Client: My target is a Sel1 repeat family protein from unclassified Gammaproteobacteria: MKINLRAALLLTTLFIVNTDLMAQSSRFEAGIAAMNRGRYAVAFRSWLPLAEAGMPEAQLNLGKLYQSGQGVDLDLEKAFYWFEQAASADLAEAHLNMGVMYLEGLGVDTDISAALRGFQFAAEQDLARGKFMLGKMMFEGLGIEQDVFEARKLFLEAAKTGYAEAQFAYAYLAQSGAGIVAPERRFSWLSSKEDFGDPLIAYVWSQLAYRNGFQTEDNVQLYEIAYIMIGERREDVDLEQIIARCVETQYEDCPTK

My starting design is a 63-residue minibinder: MRNVRSIFLEFKELLEEYPGDVEKQLEYLKNSDDDFLRAIYKHFKGKEPEVVLDFFKEASELR

Here is the predicted structure of the unmutated complex.
């Protein structure tokens, strides 16, 4: 009987690699299950060896535990360390979390340019909160030239995922009319034409934000004022039907401007 | 957007300072530095006085 030793070594190596990957996946999922049951110290112990072995998703989750003080003492420098490790594998959420930490000086010195880069990366990967954070920086002109037109577009993109805080931000801009006209058109004499808000659009998106959990006093006041401003137009439309259709179509058939 | 609540508080204070004085209320909104408050003015510019008065009355009854 003639045995091919090279083929046998290859098959043995592939078997060992497969069992190691299955063991890592099982341990990672055990941490998820522990989180779902509120057993944060168990989740931490499940993920720690995976994070040390370089698993980016485990590194991200350790960063979150240190940032919230769940299952371990709060330690923002360790949170930043683990997010940095996860970000080296280009996880969009790791870049987002580092961006927030740079913006607020959490576990690292404040660095607005680094925050901006983190949010830009997350937004490019279609992370709704990344688009929202980038939109906020453009709206405020923080670390980047102010661009309310682009901020409005980013808020709408995030709002269409069901991200409640972005739905409020879009509603606010819809009420004020800010950001409808592109910046390059502002230098013509025609740019003296004012953008006009639409209280119906503002009402709808503010209500969506509220129903998705953004129930701040500011948001309540926004849709209450918008409702009054709609005025007699309310007799021509069914606001509840408009909202229901927006939700049913996963935000594709919503009023926008 | 970081101070939407303070804008609403300013609006409510305006209603209390000039109760029933639609002209002063509109003039305040027209000249505001805030886009939200100016947008309220722009919405009611050129509308019938009764419509404008009804808005300010209803708005004054908000929390």
């Amino acid at each position: 009987m003639k045995i091919n030793l090279r083929a046998a070594l290859l098959l043995t190596t592939l078997f060992i690699v497969n069992t190691d990957l299955m063991a890592q996946s099982s341990r990672f999922e055990a941490g998820i299950a522990a989180m779902n049951r509120g057993r944060y110290a168990v989740a931490f112990r499940s993920w720690l060896p995976l994070a040390e072995a370089g698993m980016p998703e485990a590194q991200l989750n350790l960063g979150k535990l240190y940032q919230s003080g769940q299952g371990v003492d709060l330690d923002l420098e360790k949170a930043f360390y683990w997010f940095e490790q996860a970000a080296s594998a280009d996880l969009a959420e790791a870049h987002l979390n580092m961006g927030v930490m740079y913006l607020e000086g959490l576990g690292v010195d404040t660095d607005i340019s680094a925050a901006l880069r983190g949010f830009q990366f997350a937004a490019e990967q279609d992370l709704a909160r990344g688009k929202f954070m980038l939109g906020k920086m453009m709206f405020e002109g923080l670390g980047i030239e102010q661009d309310v037109f682009e901020a409005r577009k980013l808020f709408l993109e995030a709002a269409k995922t069901g991200y409640a805080e972005a739905q409020f931000a879009y509603a606010y801009l819809a009420q004020s009319g800010a950001g409808i006209v592109a910046p390059e058109r502002r230098f013509s004499w025609l740019s003296s034409k004012e953008d006009f808000g639409d209280p119906l659009i503002a009402y709808v998106w503010s209500q969506l934000a509220y129903r998705n959990g953004f129930q701040t006093e500011d948001n309540v006041q926004l849709y209450e004022i918008a409702y009054i401003m709609i005025g007699e137009r309310r007799e021509d439309v069914d606001l509840e039907q408009i909202i229901a259709r927006c939700v049913e179509t996963q935000y594709e058939d919503c009023p926008t401007k | 957007m970081r101070n939407v609540r303070s804008i609403f508080l300013e609006f409510k204070e305006l209603l209390e300072e000039y109760p029933g004085d639609v002209e002063k209320q509109l003039e305040y909104l027209k000249n505001s530095d805030d886009d939200f408050l100016r947008a309220i003015y722009k919405h009611f510019k050129g509308k019938e006085p009764e419509v404008v008065l009804d808005f300010f009355k209803e708005a004054s009854e908000l929390r």

What is the site like?

Consultant: It is mostly helical. The target offers aromatic residues such as Phe139 and Tyr172, polar Gln175, Ser176 and Gln221, acidic Glu217 and Asp218, and nonpolar Leu222, Ile225, Ile228 and Met229. All the structures and binding effects we discuss are computed, not measured.

Client: Each trial mutates the best binder so far, the baseline. What would you expect from F36T?

Consultant: Expect weaker binding, likely. Neither design has a reliable placement on the target, so contacts cannot explain it. Threonine in the binder's third helix offers much less nonpolar surface than phenylalanine, which may be the cost. The start remains the baseline.

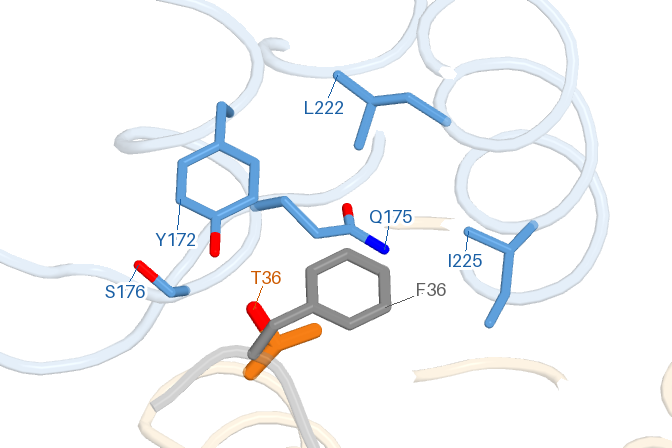
F36T, with the old side chain gray, the new one orange, and target Tyr172, Gln175, Ser176, Leu222 and Ile225 blue. Throughout, dashed lines are the polar contacts of just the one model drawn; the text counts only contacts that most of the models share.

Client: Judge V4W with R5Y: does binding drop?

Consultant: Yes, it is predicted to drop, and neither mutation stays. The binder's first helix gains two bulky aromatics and loses a positive charge. The binding geometry is still uncertain, and I cannot separate their effects.

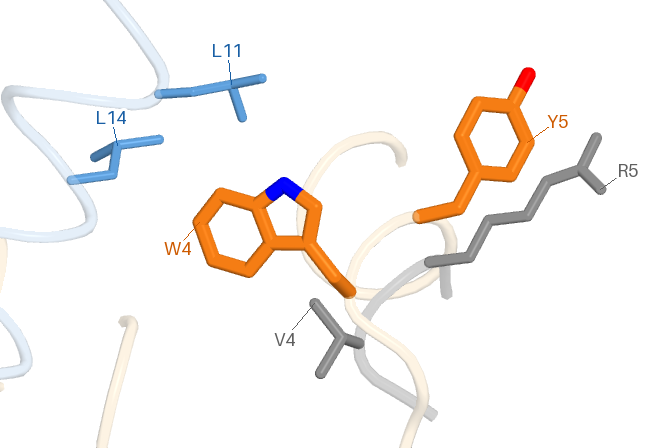
V4W and R5Y with target Leu11 and Leu14, the old binder laid onto the new pose.

Client: Tell me plainly whether F8Y helps or harms.

Consultant: It harms predicted binding, so Phe8 stays. Tyrosine adds a hydroxyl to this ring in the binder's first helix, but without a dependable complex I cannot say what that group meets.

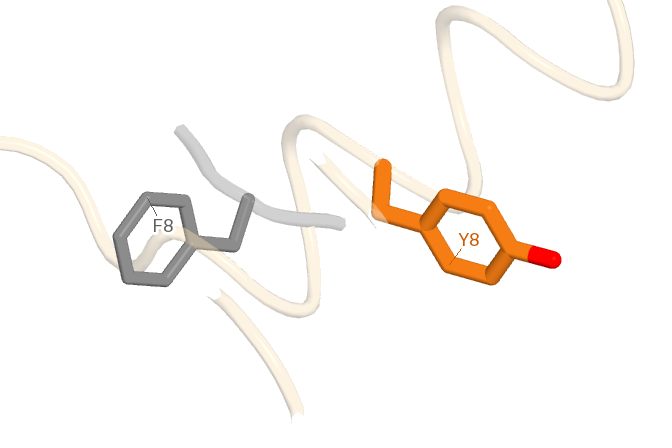
F8Y, the old binder laid onto the new pose, with no target residue close enough to draw.

Client: How do you rate I40L?

Consultant: Harmful, most likely, by the predictions. Leucine keeps the size of this third-helix side chain but moves its branch. Shape may matter here, though the pose is too uncertain to show how. The binder keeps Ile40.

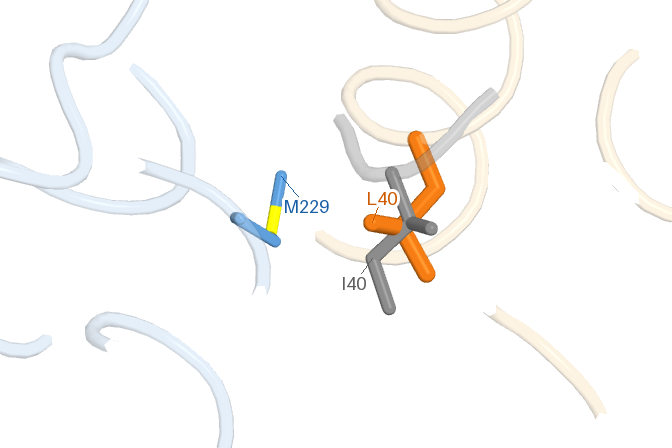
I40L with target Met229.

Client: Is binding enhanced by A39S?

Consultant: Yes, predicted binding is enhanced. With alanine the binder has no settled pose; now it has one, with Ser39 in its third helix resting against target Ser176. A small polar side chain plausibly suits that polar neighbour. A39S joins the baseline.

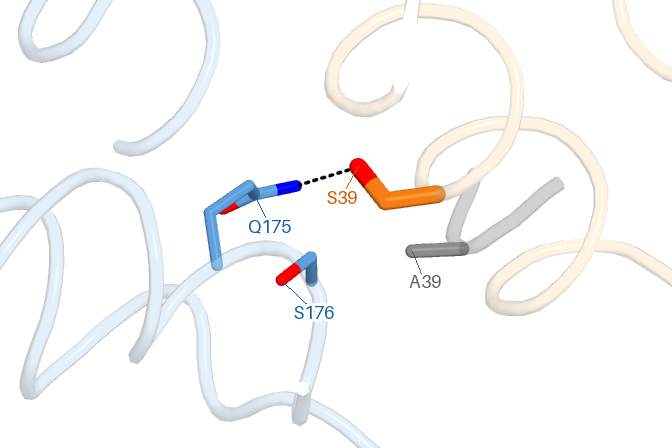
A39S with target Gln175 and Ser176.

Client: What would you expect from F8Y on this baseline?

Consultant: Expect roughly unchanged binding. Binder Phe8 lies against target Gln221, and tyrosine also reaches Ile225. Binder Val4 gains contact with target Leu222, and binder Arg5 a hydrogen bond to target Gln221, yet these bring no clear benefit, so Phe8 stays. The same mutation is unfavorable in the starting design, so its effect seems to depend on the background.

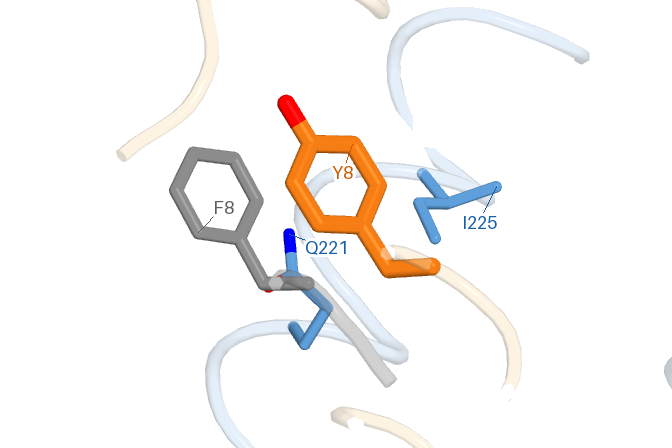
F8Y with target Gln221 and Ile225.

Client: Judge F36G with F55D: does binding drop?

Consultant: Yes, it drops sharply in the prediction, and the pose becomes unreliable. In the baseline, binder Phe36 nestles among target Tyr172, Gln175, Leu222 and Ile225, while Phe55, in the binder's fourth helix, covers target Ile228 and Met229. Glycine removes one ring, and aspartate replaces the other with a charge. Lost hydrophobic packing is the likely cause, though I cannot divide the blame. Both phenylalanines stay.

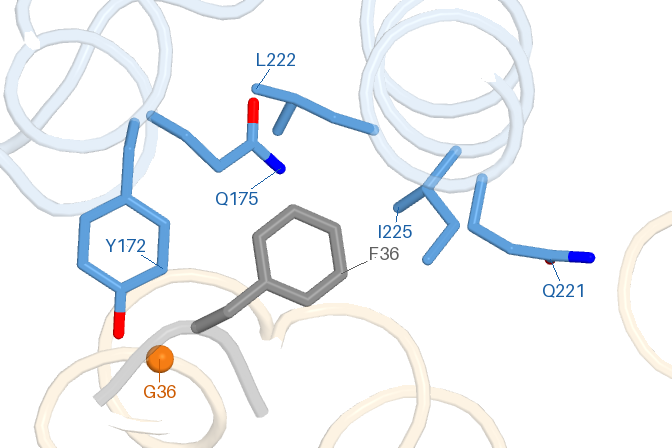
F36G with target Tyr172, Gln175, Gln221, Leu222 and Ile225.

Client: Plainly, does F36E with L62F help or harm?

Consultant: It harms predicted binding greatly, again leaving no trustworthy pose. Glutamate would bring a charge to the largely nonpolar surface under binder Phe36. Leu62, in the binder's terminal loop, touches target Glu224 and Ile228, where a ring may fit poorly. Neither mutation is kept. Every replacement of Phe36 so far accompanies a loss, suggesting that its ring matters.

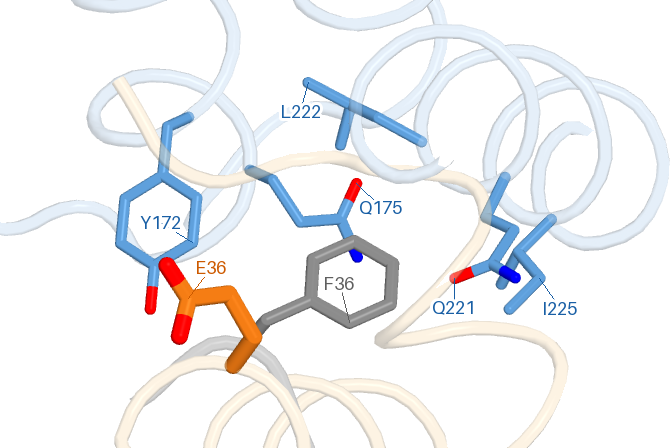
F36E with target Tyr172, Gln175, Gln221, Leu222 and Ile225, the variant laid onto the earlier design's pose.

Client: Rate D35L as a modification.

Consultant: Neutral, most likely, as modelled. Asp35, in the binder's third helix, only grazes target Tyr172 and Ser176. Leucine settles against target Phe139 and Tyr172, and binder Ser6 gains a hydrogen bond to target Asp218. Leucine beside aromatic rings is reasonable chemistry, and the contacts do not explain why it brings no gain. The baseline stands.

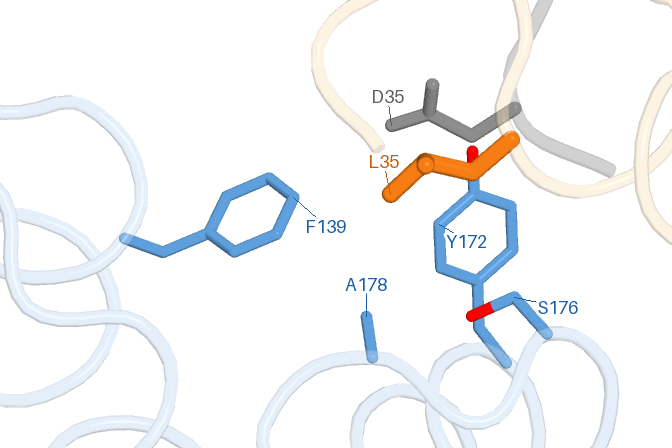
D35L with target Phe139, Tyr172, Ser176 and Ala178.

Client: Does S6R enhance binding?

Consultant: Yes, the predicted gain is large, and S6R is carried forward. Ser6, in the binder's first helix, brushes target Gln221, while arginine holds no lasting contact. Its neighbours engage instead: binder Asn3 gains a backbone hydrogen bond to target Asp218, and binder Arg5 lies against target Glu217 and Asp218. The added positive charge may draw this end of the helix toward that acidic pair.

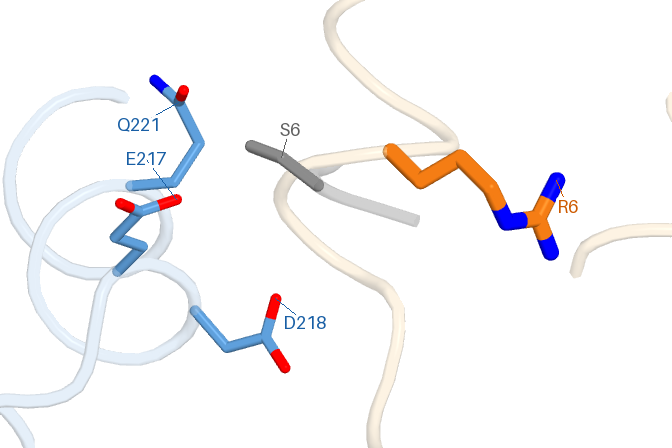
S6R with target Glu217, Asp218 and Gln221.

Client: What should I expect from R5K?

Consultant: Expect much weaker binding. Binder Arg5 stretches along target Glu217, Asp218 and Gln221, with a backbone hydrogen bond to Asp218 and a hydrogen bond to Gln221. Lysine scarcely reaches Asp218. Binder Asn3 and Val4 also lose their backbone bonds to that residue, and new packing by binder Val4 and Phe8 does not compensate. Since the charge is unchanged, arginine's reach and flat, hydrogen-bonding tip probably matter. Arg5 stays.

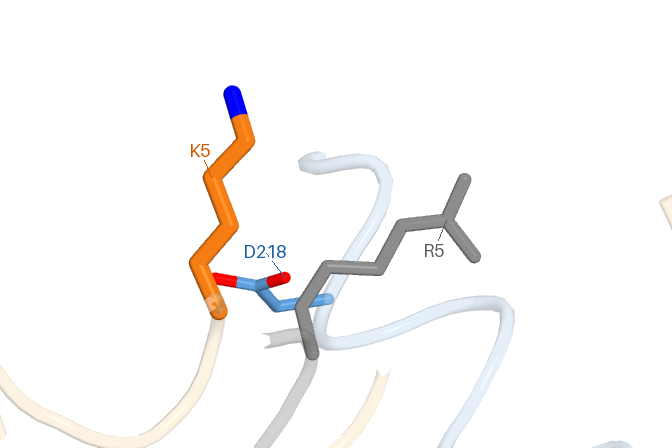
R5K with target Asp218, the old binder laid onto the new pose.

Client: Judge S39F with K42N: does binding drop?

Consultant: Yes, computed binding falls steeply, so the baseline holds. Both sit in the binder's third helix. Where Ser39 touches target Ser176, phenylalanine also meets target Gln175, Gly197 and Met229. Binder Lys42 hydrogen-bonds to the backbone of target Asp195 and leans on Phe196, and asparagine gives up both contacts. The ring may crowd a spot suited to a small residue, but this trial alone cannot separate that from the loss of lysine.

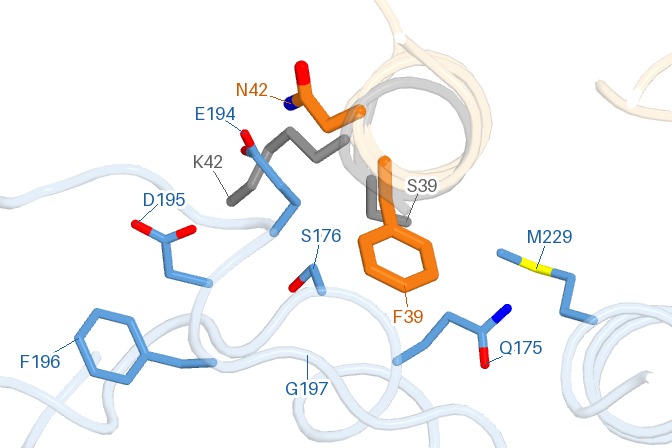
S39F and K42N with target Gln175, Ser176, Asp195, Phe196, Gly197 and Met229.

Client: Tell me whether K42N with G46D helps or harms.

Consultant: It helps predicted binding, and both mutations enter the baseline. Binder Asn42 again gives up the lysine's contacts, and binder loop position 46 has no persistent target contact as glycine or aspartate. Binder Leu62 gains contact with target Ile225, but that hardly explains the result, and neither mutation can take sole credit. It does make Phe39 the likelier culprit in the previous trial.

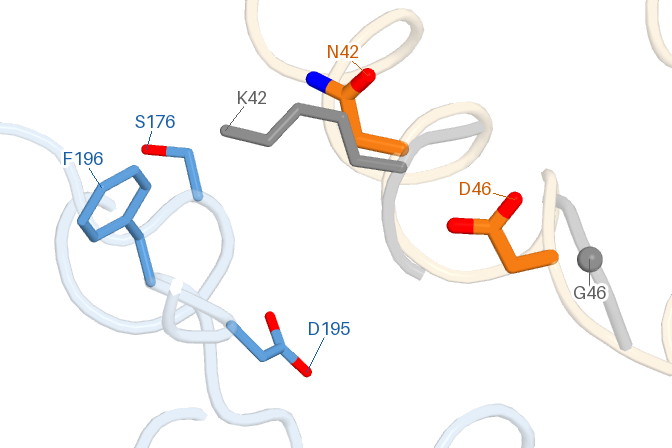
K42N and G46D with target Ser176, Asp195 and Phe196.

Client: How would you rate N3S with N42M?

Consultant: Most likely harmful, according to the predictions, so neither is kept. In the binder's opening loop, Ser3 still hydrogen-bonds to target Asp218, but the backbone bond made by Asn3 is gone. Binder Met42 reaches target Phe196, and binder Val4 and Ser39 add contacts. However, binder Arg5 loses its packing with target Asp218 and its bond to Gln221, and binder Phe55 parts from target Ile225. Those losses may outweigh the gains.

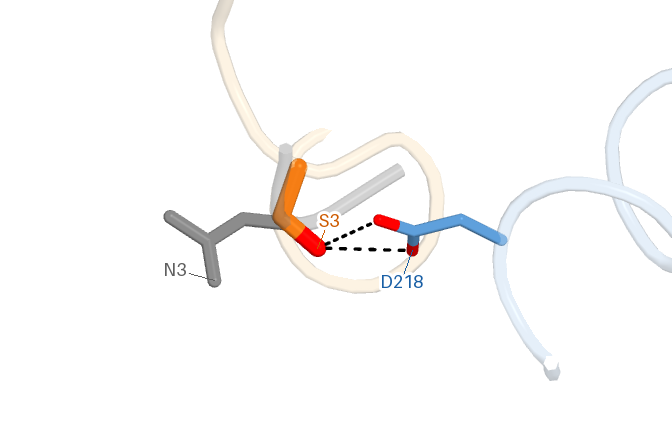
N3S with target Asp218.

Client: Is binding enhanced by N3S with H43Y?

Consultant: No, predicted binding is essentially unaltered, and the baseline stays. Binder Ser3 makes the same exchange of bonds. In the third helix, Tyr43 does what His43 does, contacting target Pro199 and Met229 and hydrogen-bonding to the Met229 backbone. Binder Met1, Val4 and Ser39 gain contacts, while Arg5 and Phe55 lose some packing. Arg5 keeps its bond to target Gln221 this time, which might explain the milder result, though N3S is never tried alone.

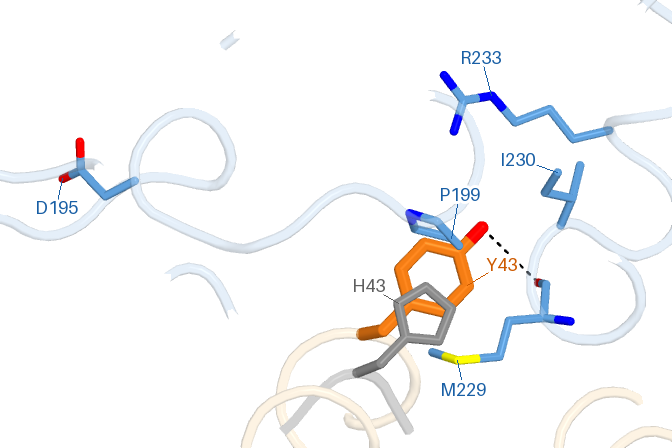
H43Y with target Asp195, Pro199, Met229, Ile230 and Arg233.

Client: Which design is best overall?

Consultant: The one carrying S6R, A39S, K42N and G46D. It ranks far above the start, with a confidently predicted interface: MRNVRRIFLEFKELLEEYPGDVEKQLEYLKNSDDDFLRSIYNHFKDKEPEVVLDFFKEASELR

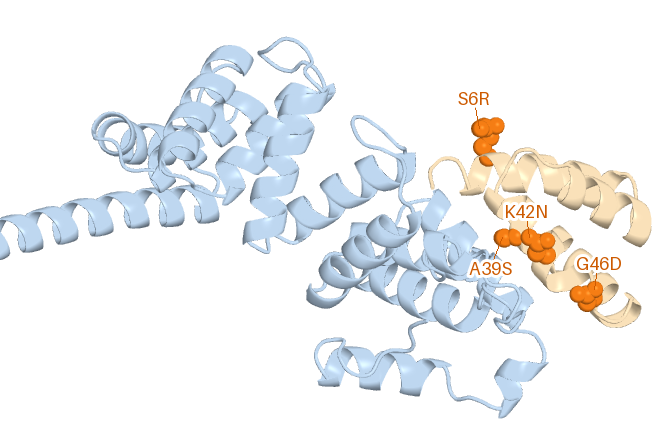
The final complex, with the target pale blue, the binder pale orange and side chains that differ from the start as orange spheres.

Client: So what does this target want from a binder?

Consultant: The predictions favor a hydrophobic face with a positively charged edge. Binder Phe8, Phe36, Ile40, Phe44, Phe55 and Leu62 together cover the target stretch from Gln221 to Met229, with Phe36 also meeting target Tyr172. Binder Met1 lies among the target's aromatic rings. At binder position 43, histidine and apparently tyrosine can both pack and hydrogen-bond.

Near target Glu217 and Asp218, they favor arginine at binder position 5 for direct contact and at 6 probably for charge, with binder residues 3 to 5 making backbone hydrogen bonds to Asp218. They also favor small, polar serine at binder position 39, and Asn42 with Asp46 as a pair.

They argue against replacing binder Phe36 with something small or charged, exchanging Arg5 for lysine, and probably adding bulk at position 39. Extra contacts alone are a poor guide, since several variants gain them without any gain in predicted binding.